User: The target is Cyclic nucleotide-binding domain-containing protein, from Oxalobacteraceae.

Target sequence: MNPDQALQGFRLVGAGTTFQSRDMCDMIAESQLFSDLDWKDIEALAAYLQCYEVSAGTTIFREGESGSYMGFLVKGEIGIVKTDLDGTPHRIVSVGHGKTIGEMSIIDGEKRSATCIASQNCTLLLLTRNNYQRIIREKPALAVQILARLAKLMSQRLRSVSGQLVEFL

Starting minibinder sequence: MSDEEKLVEILKEIMKRIEESAYEAAKKLIKKGVNLGNIDDFFDKAEKKHGGLSSDFDIYYEKAVVKSLEELLKES

Folding the sequences together gives this model.
């Protein structure tokens, strides 16, 4: 029934409507991905987002689950659980204000790469796959801008991570 | 070509670039003596040295490198 069963422990505090658009717009502007969008595009994007509060200790999503949203961390801290080759938890990596989570599952439609856990009370801004599909149909130029920004961010990270691995050796 | 089809093609190109980069990184890592037993140590050291590698993409990329390493080592 509800693909958002993985949202247990999430409390919806805002959805993209005109009554909440200013607060939503401010949160979008703080994100790494969208801070330099024109304000009118930020306002358009806000209509497609949902804002949730998540209690510390809540598993946001688990590795291997099908992903149906990506998120932007507005407040709090999230731990990403890295596992070793036999599946044993190895290290937790912290994600803070303005960072994205879950973007890969929206990009490739595959399963979650890692388990994410709220290490503090968090405020998350979610873009669901369904709402991204709505953007494609209703505002395709905005959908292209979103994808182009994701691609740019990934290209920058790709150069950084691959260079770090080779340079370190 | 529709806007949806254009977006799908952009996504395919992104994924192809990621996979190609991971494969090339794995080849270089093998030349430096990296194997499945020590690859996590290398990721950890790189993360400590450079910081800020905490994102969904970074974990995805590391897994792609491990997959390429597994494939290359089996071909020997």
């Amino acid at each position: 029934m509800n693909p958002d069963q993985a949202l247990q422990g999430f409390r919806l505090v805002g959805a993209g409507t005109t009554f909440q658009s200013r607060d939503m717009c401010d949160m979008i502007a703080e994100s790494q991905l969208f801070s330099d969008l024109d304000w009118k595009d930020i306002e358009a994007l806000a209509a497609y987002l949902q804002c949730y509060e998540v209690s510390a200790g809540t598993t946001i999503f688990r590795e291997g689950e099908s992903g149906s949203y990506m998120g932007f961390l507005v407040k709090g801290e999230i731990g990403i659980v890295k596992t070793d080759l036999d599946g044993t938890p190895h290290r937790i990596v912290s994600v803070g204000h303005g960072k994205t989570i879950g973007e890969m599952s929206i990009i490739d439609g595959e399963k979650r790469s890692a388990t994410c856990i709220a290490s503090q009370n968090c405020t998350l801004l979610l873009l669901t796959r369904n709402n991204y599909q709505r953007i494609i149909r209703e505002k395709p130029a905005l959908a292209v801008q979103i994808l182009a920004r994701l691609a740019k961010l990934m290209s920058q990270r790709l150069r950084s991570v691959s260079g770090q691995l080779v340079e370190f050796l | 070509m529709s806007d949806e089809e254009k977006l799908v093609e952009i996504l395919k190109e992104i994924m192809k670039r990621i996979e190609e980069s991971a494969y090339e990184a794995a080849k270089k890592l093998i030349k430096k003596g990296v194997n499945l037993g020590n690859i996590d140590d290398f990721f950890d050291k790189a993360e400590k040295k450079h910081g800020g590698l905490s994102s969904d993409f970074d974990i995805y990329y590391e897994k792609a490198v491990v997959k390429s390493l597994e494939e290359l080592l089996k071909e020997s």

Expert: All structures and outcomes here are computed predictions rather than measurements.

User: I need a binder at least as good as the starting design, our first reference. Does the candidate with Leu29Val and Phe57Tyr clear that bar?

Expert: No, it is predicted to fall short. In the reference, binder Leu29 in helix 1 touches target Leu169, while Phe57 in helix 3 nestles among target Met104, Met154, Arg157 and Leu158. The candidate has no reliable bound model. Tyrosine's hydroxyl may suit that largely nonpolar pocket poorly, but this pair cannot assign blame.

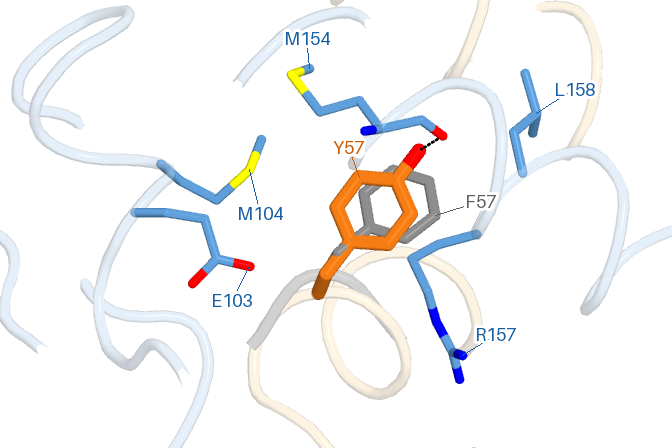
Binder Phe57Tyr near target Met104, Met154, Arg157 and Leu158, with the old side chain gray, the new one orange and target residues blue. Only one of the repeated predictions is pictured each time, with dashes for its possible hydrogen bonds; the text counts only contacts that most of the models share.

User: Is the binder with Lys32Ile and Lys63Glu predicted to be weaker or stronger?

Expert: Weaker, by prediction. In the reference, binder Lys32 rests against target Leu169, and binder Lys63 in helix 3 forms a salt bridge with target Glu63 and a hydrogen bond to the target's Ser113 backbone. Reversing that charge could turn attraction into repulsion, though the candidate's placement is uncertain and Lys32Ile may contribute.

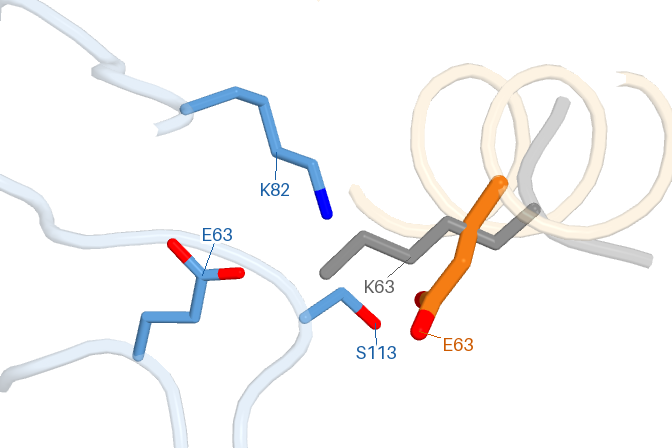
Binder Lys63Glu with target Glu63, Lys82 and Ser113.

User: Does the candidate with Phe42Tyr and Phe57Trp lose or gain predicted affinity?

Expert: It loses predicted affinity. Binder Phe42 in helix 2 normally lies against target Phe168 and Leu169. Tyrosine adds polarity there, while tryptophan may crowd the pocket around binder position 57. Both explanations are inferences, since the new contacts cannot be modelled with confidence.

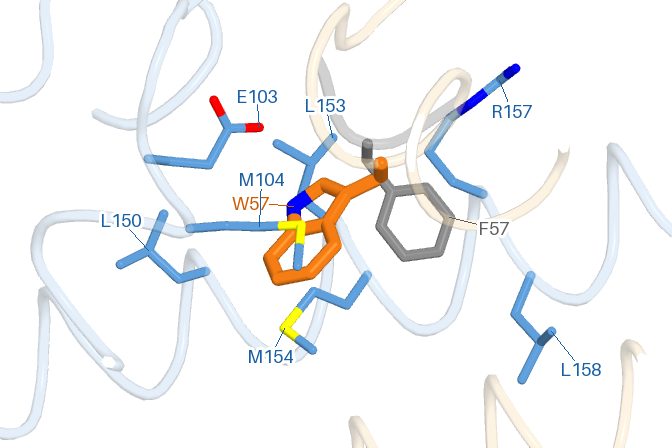
Binder Phe57Trp among target Met104, Met154, Arg157 and Leu158.

User: Do Leu11Met and Ser55Lys undermine what the reference already does well?

Expert: Yes, they are predicted to undermine it. Binder Leu11 in helix 1 contacts target Ile107 and Leu147, and the binder's loop residue Ser55 grazes target Ile80, Glu103 and Arg157. Longer side chains may fit poorly at either site, and lysine could repel Arg157, but no dependable complex emerges to settle this.

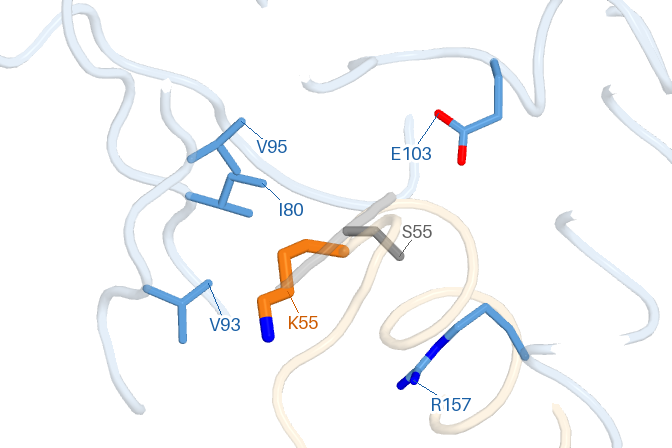
Binder Ser55Lys near target Ile80, Glu103 and Arg157.

User: Is the candidate with Lys49Arg and Glu62Ala at least as good as the reference?

Expert: No, the prediction puts it below. Binder Lys49 in helix 2 leans on target Phe168, and Glu62 in helix 3 pairs with target Lys82. Arginine preserves the positive charge, whereas alanine cannot form a salt bridge. That makes Glu62Ala the likelier cause, although it is not isolated and the binding arrangement is unresolved.

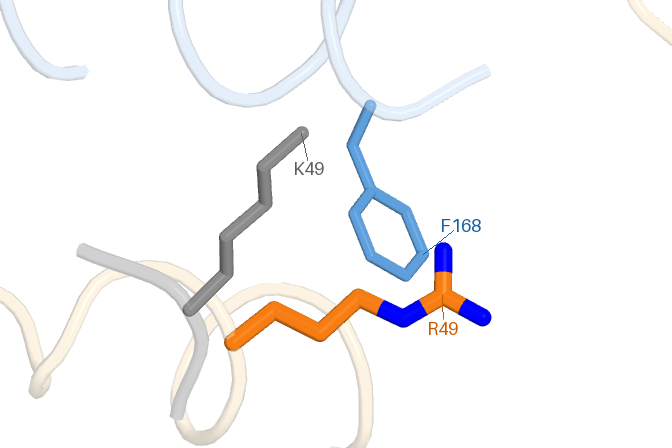
Binder Lys49Arg beside target Phe168, with the candidate laid onto the reference's pose.

User: Weaker or stronger in the predictions: Leu29Val alone?

Expert: Neither, with predicted binding about the same. Binder Val29 reaches target Leu169 just as leucine does, so the smaller side chain appears sufficient. This points to Phe57Tyr as the liability in the first candidate. The starting design remains the reference.

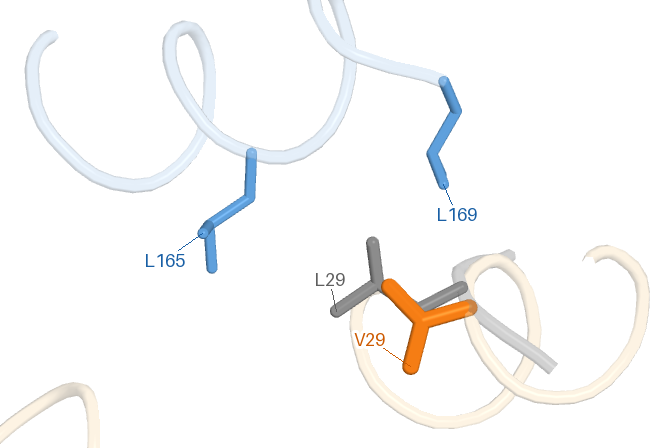
Binder Leu29Val beside target Leu165 and Leu169.

User: Does Leu11Val lose or gain predicted affinity?

Expert: It gains predicted affinity by a wide margin and becomes the reference. Binder Val11 keeps leucine's contact with target Leu147 but gives up Ile107. Along helix 1, binder Lys6 now meets target Val144, Ile10 meets target Ala148, and Ile14 meets target Ser155. Meanwhile, binder Lys28 and Ile59 leave target Val166 and Ile80, respectively. The shorter side chain plausibly lets helix 1 settle more snugly against the target helix.

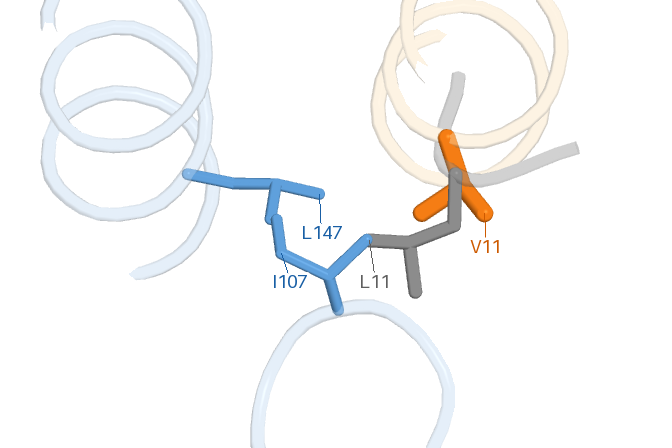
Binder Leu11Val with target Ile107 and Leu147.

User: Do Ile18Lys and Gly52Gln undermine this new reference?

Expert: Yes, the predicted setback is large. Binder Ile18 in helix 1 sits against target Leu158, which lysine only brushes. In the binder's loop, Gln52 makes fuller contact with target Gln164 than glycine does. Helix 1 contacts also shift: binder Met15 gains target Met104 and Met154, while binder Asp3, Lys6 and Leu7 lose target Pro140, Val144 and Ile136, respectively. Placing a charge against leucine may be the cost, but the substitutions are not separated.

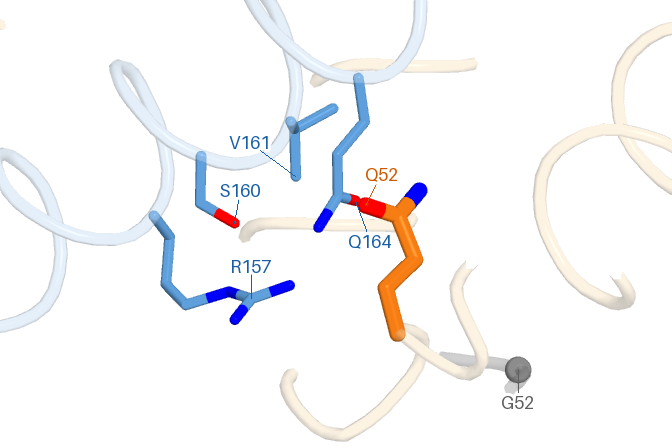
Binder Gly52Gln near target Val161 and Gln164, with the old binder laid onto the new pose.

User: Does Phe57Leu clear the bar the reference sets?

Expert: No, it is predicted to fall far short. Binder Phe57 loses the ring that lies among target Met104, Met154, Arg157 and Leu158, and the candidate cannot be placed reliably. Leucine is also nonpolar, so the pocket seems to need phenylalanine's size and flat shape as well.

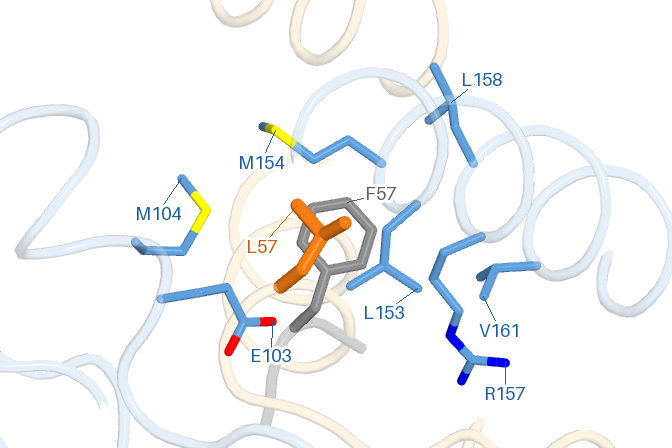
Binder Phe57Leu among target Met104, Met154, Arg157 and Leu158.

User: Is binding expected to be weaker or stronger with Lys6Glu and His50Tyr?

Expert: Much weaker, in the prediction. Binder Lys6 touches target Val144, whereas Glu6 finds no lasting partner, and the contacts of binder Ile10 and Ile14 with target Ala148 and Ser155 disappear. In helix 2, Tyr50 keeps histidine's contacts with target Gln164 and Glu167 and adds Phe168. The losses along helix 1 may outweigh that addition.

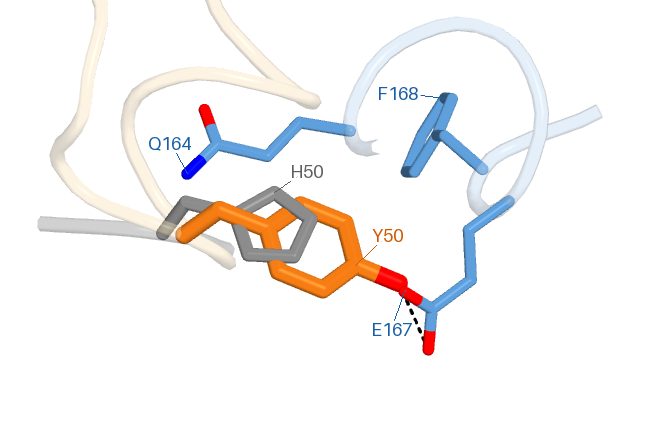
Binder His50Tyr with target Gln164, Glu167 and Phe168.

User: Do Ala25Met and Gly52Ile lower or raise predicted affinity?

Expert: They raise predicted affinity, and both join Leu11Val in the reference. Binder Ala25 in helix 1 has no consistent target contact, but methionine reaches target Ser162, Leu165 and Val166. Binder Gly52 only skims target Gln164, while isoleucine lies against Val161, Gln164 and Leu165. Binder Ile18 does lose target Leu158. Both substitutions seem to cover nonpolar surface on the same target helix, so neither takes sole credit.

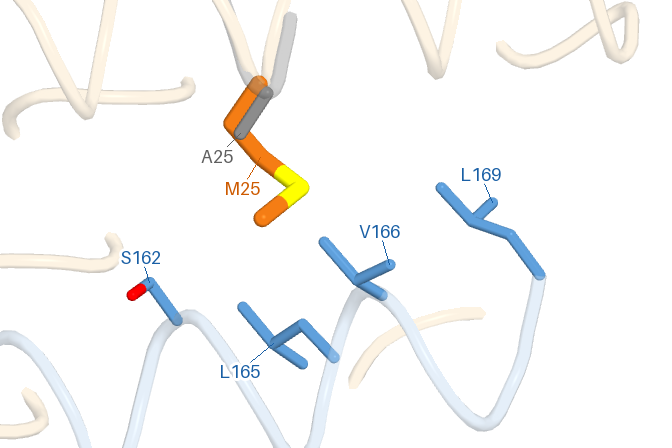
Binder Ala25Met with target Ser162, Leu165, Val166 and Leu169.

User: Do Lys45Met and Ser54Met undermine the reference?

Expert: No, the candidate is predicted to keep pace, and the reference stays. Binder position 45 in helix 2 touches target Phe168 with either side chain. In the binder's loop, Met54 replaces serine's hydrogen bond to target Arg157 with packing. Losses elsewhere include binder Asp44's salt bridge to target Lys82. The added nonpolar groups appear merely to trade interactions.

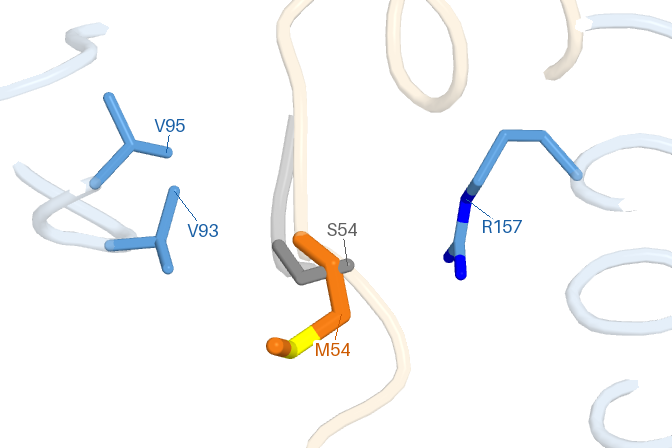
Binder Ser54Met near target Val93, Val95 and Arg157.

User: With Met25 and Ile52 in the binder, is a Phe57Leu candidate at least as good as the reference?

Expert: No, it again falls far short in the prediction. This time the complex can be modelled: binder Leu57 retains target Met154, Arg157 and Leu158 but misses Met104. Neighboring binder Asp56 shifts its contacts from target Ile80 and Ile101 toward Gly102 and the Glu103 backbone. Leucine probably underfills the pocket, and the added packing elsewhere does not compensate.

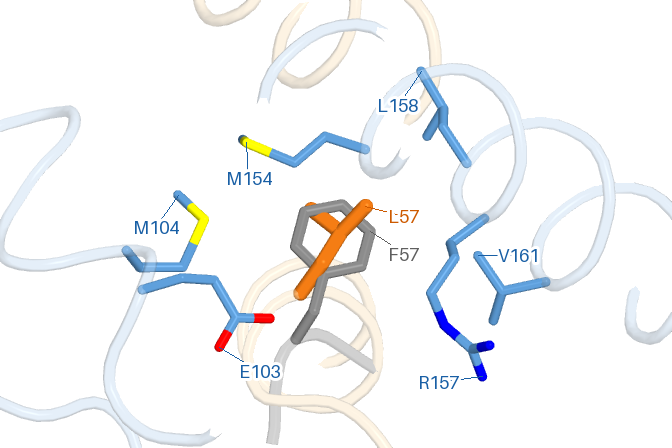
Binder Phe57Leu with target Glu103, Met104, Met154, Arg157 and Leu158.

User: Weaker or stronger, as modelled: the binder with Asp3Asn and Leu53Phe?

Expert: Neither, as modelled, so the reference is unchanged. At the start of helix 1, binder Asn3 keeps target Pro140 and Val144 but lacks aspartate's hydrogen bond to the Ala141 backbone. The binder's loop residue Leu53 touches target Val93, while Phe53 has no stable partner. Binder Glu47 loses its salt bridge to target Arg91, but it and binder Ile59 pick up target Ile92, perhaps offsetting the losses.

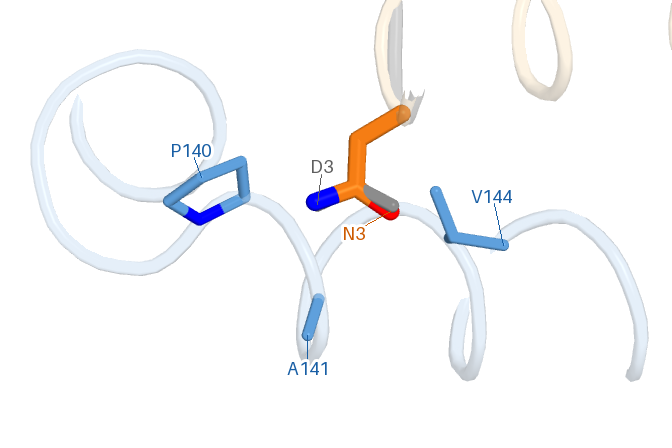
Binder Asp3Asn beside target Pro140, Ala141 and Val144.

User: Does the candidate with Leu36Met and His50Tyr lose or gain predicted affinity?

Expert: It gains predicted affinity, and both substitutions enter the reference. The binder's loop residue Leu36 rests on target Leu85, which methionine scarcely reaches. Binder Tyr50 trades histidine's contact with target Gln164 for Glu167 and Phe168. Target Arg91 gains packing from binder Leu53 and a salt bridge with binder Glu62, while target Lys82 loses its bridges to binder Asp44 and Glu47.

Aromatic packing against Phe168 may help, though neither substitution is tested alone. His50Tyr also appears in the much poorer candidate with Lys6Glu, which casts suspicion on Lys6Glu, although the references differ.

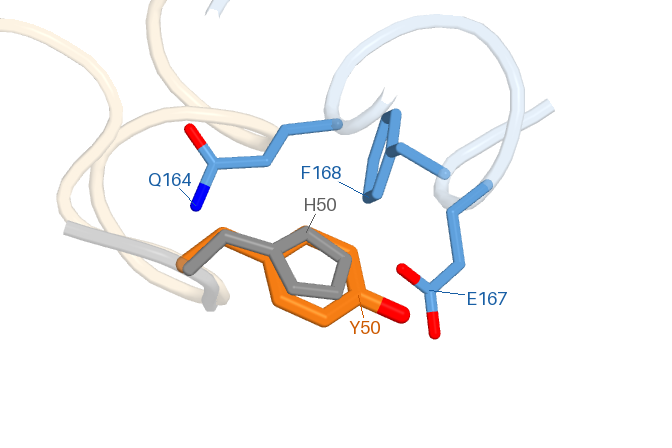
Binder His50Tyr beside target Gln164, Glu167 and Phe168.

User: Which design is best overall, and what does this target want from a binder?

Expert: The best carries Leu11Val, Ala25Met, Leu36Met, His50Tyr and Gly52Ile. It is predicted to be far better than the start, with a confidently modelled interface.

Final sequence: MSDEEKLVEIVKEIMKRIEESAYEMAKKLIKKGVNMGNIDDFFDKAEKKYGILSSDFDIYYEKAVVKSLEELLKES

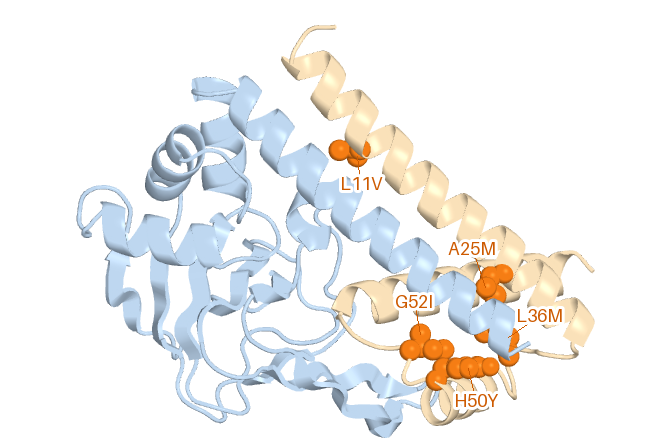
The final complex, with the target pale blue, the binder pale orange and side chains that differ from the start as orange spheres.

The predictions favor closely fitted nonpolar side chains along the target's helical surface from Val144 to Phe168. The clearest evidence is for compact valine at binder position 11, against target Leu147, and phenylalanine at 57, among target Met104, Met154, Arg157 and Leu158. Binder Leu7, Ile10, Ile14 and Tyr61 supply surrounding contacts. Binder Met25 and Ile52, favored as a pair, extend coverage around target Leu165, while the rings of binder Phe42 and Tyr50 meet target Phe168.

At the polar part of the site, the predictions favor keeping complementary charges: binder Glu62 opposite target Lys82 and Arg91, and binder Lys63 opposite target Glu63.

They argue most firmly against leucine at binder position 57, with tyrosine and tryptophan also suspect. More tentatively, because the evidence comes from paired substitutions, they disfavor removing those salt bridges, placing lysine at binder position 18 or 55, or placing glutamate at 6. Extra nonpolar bulk at binder positions 45, 53 and 54 brings no predicted benefit in the pairs tried, and seems most useful where it reaches uncovered nonpolar target surface.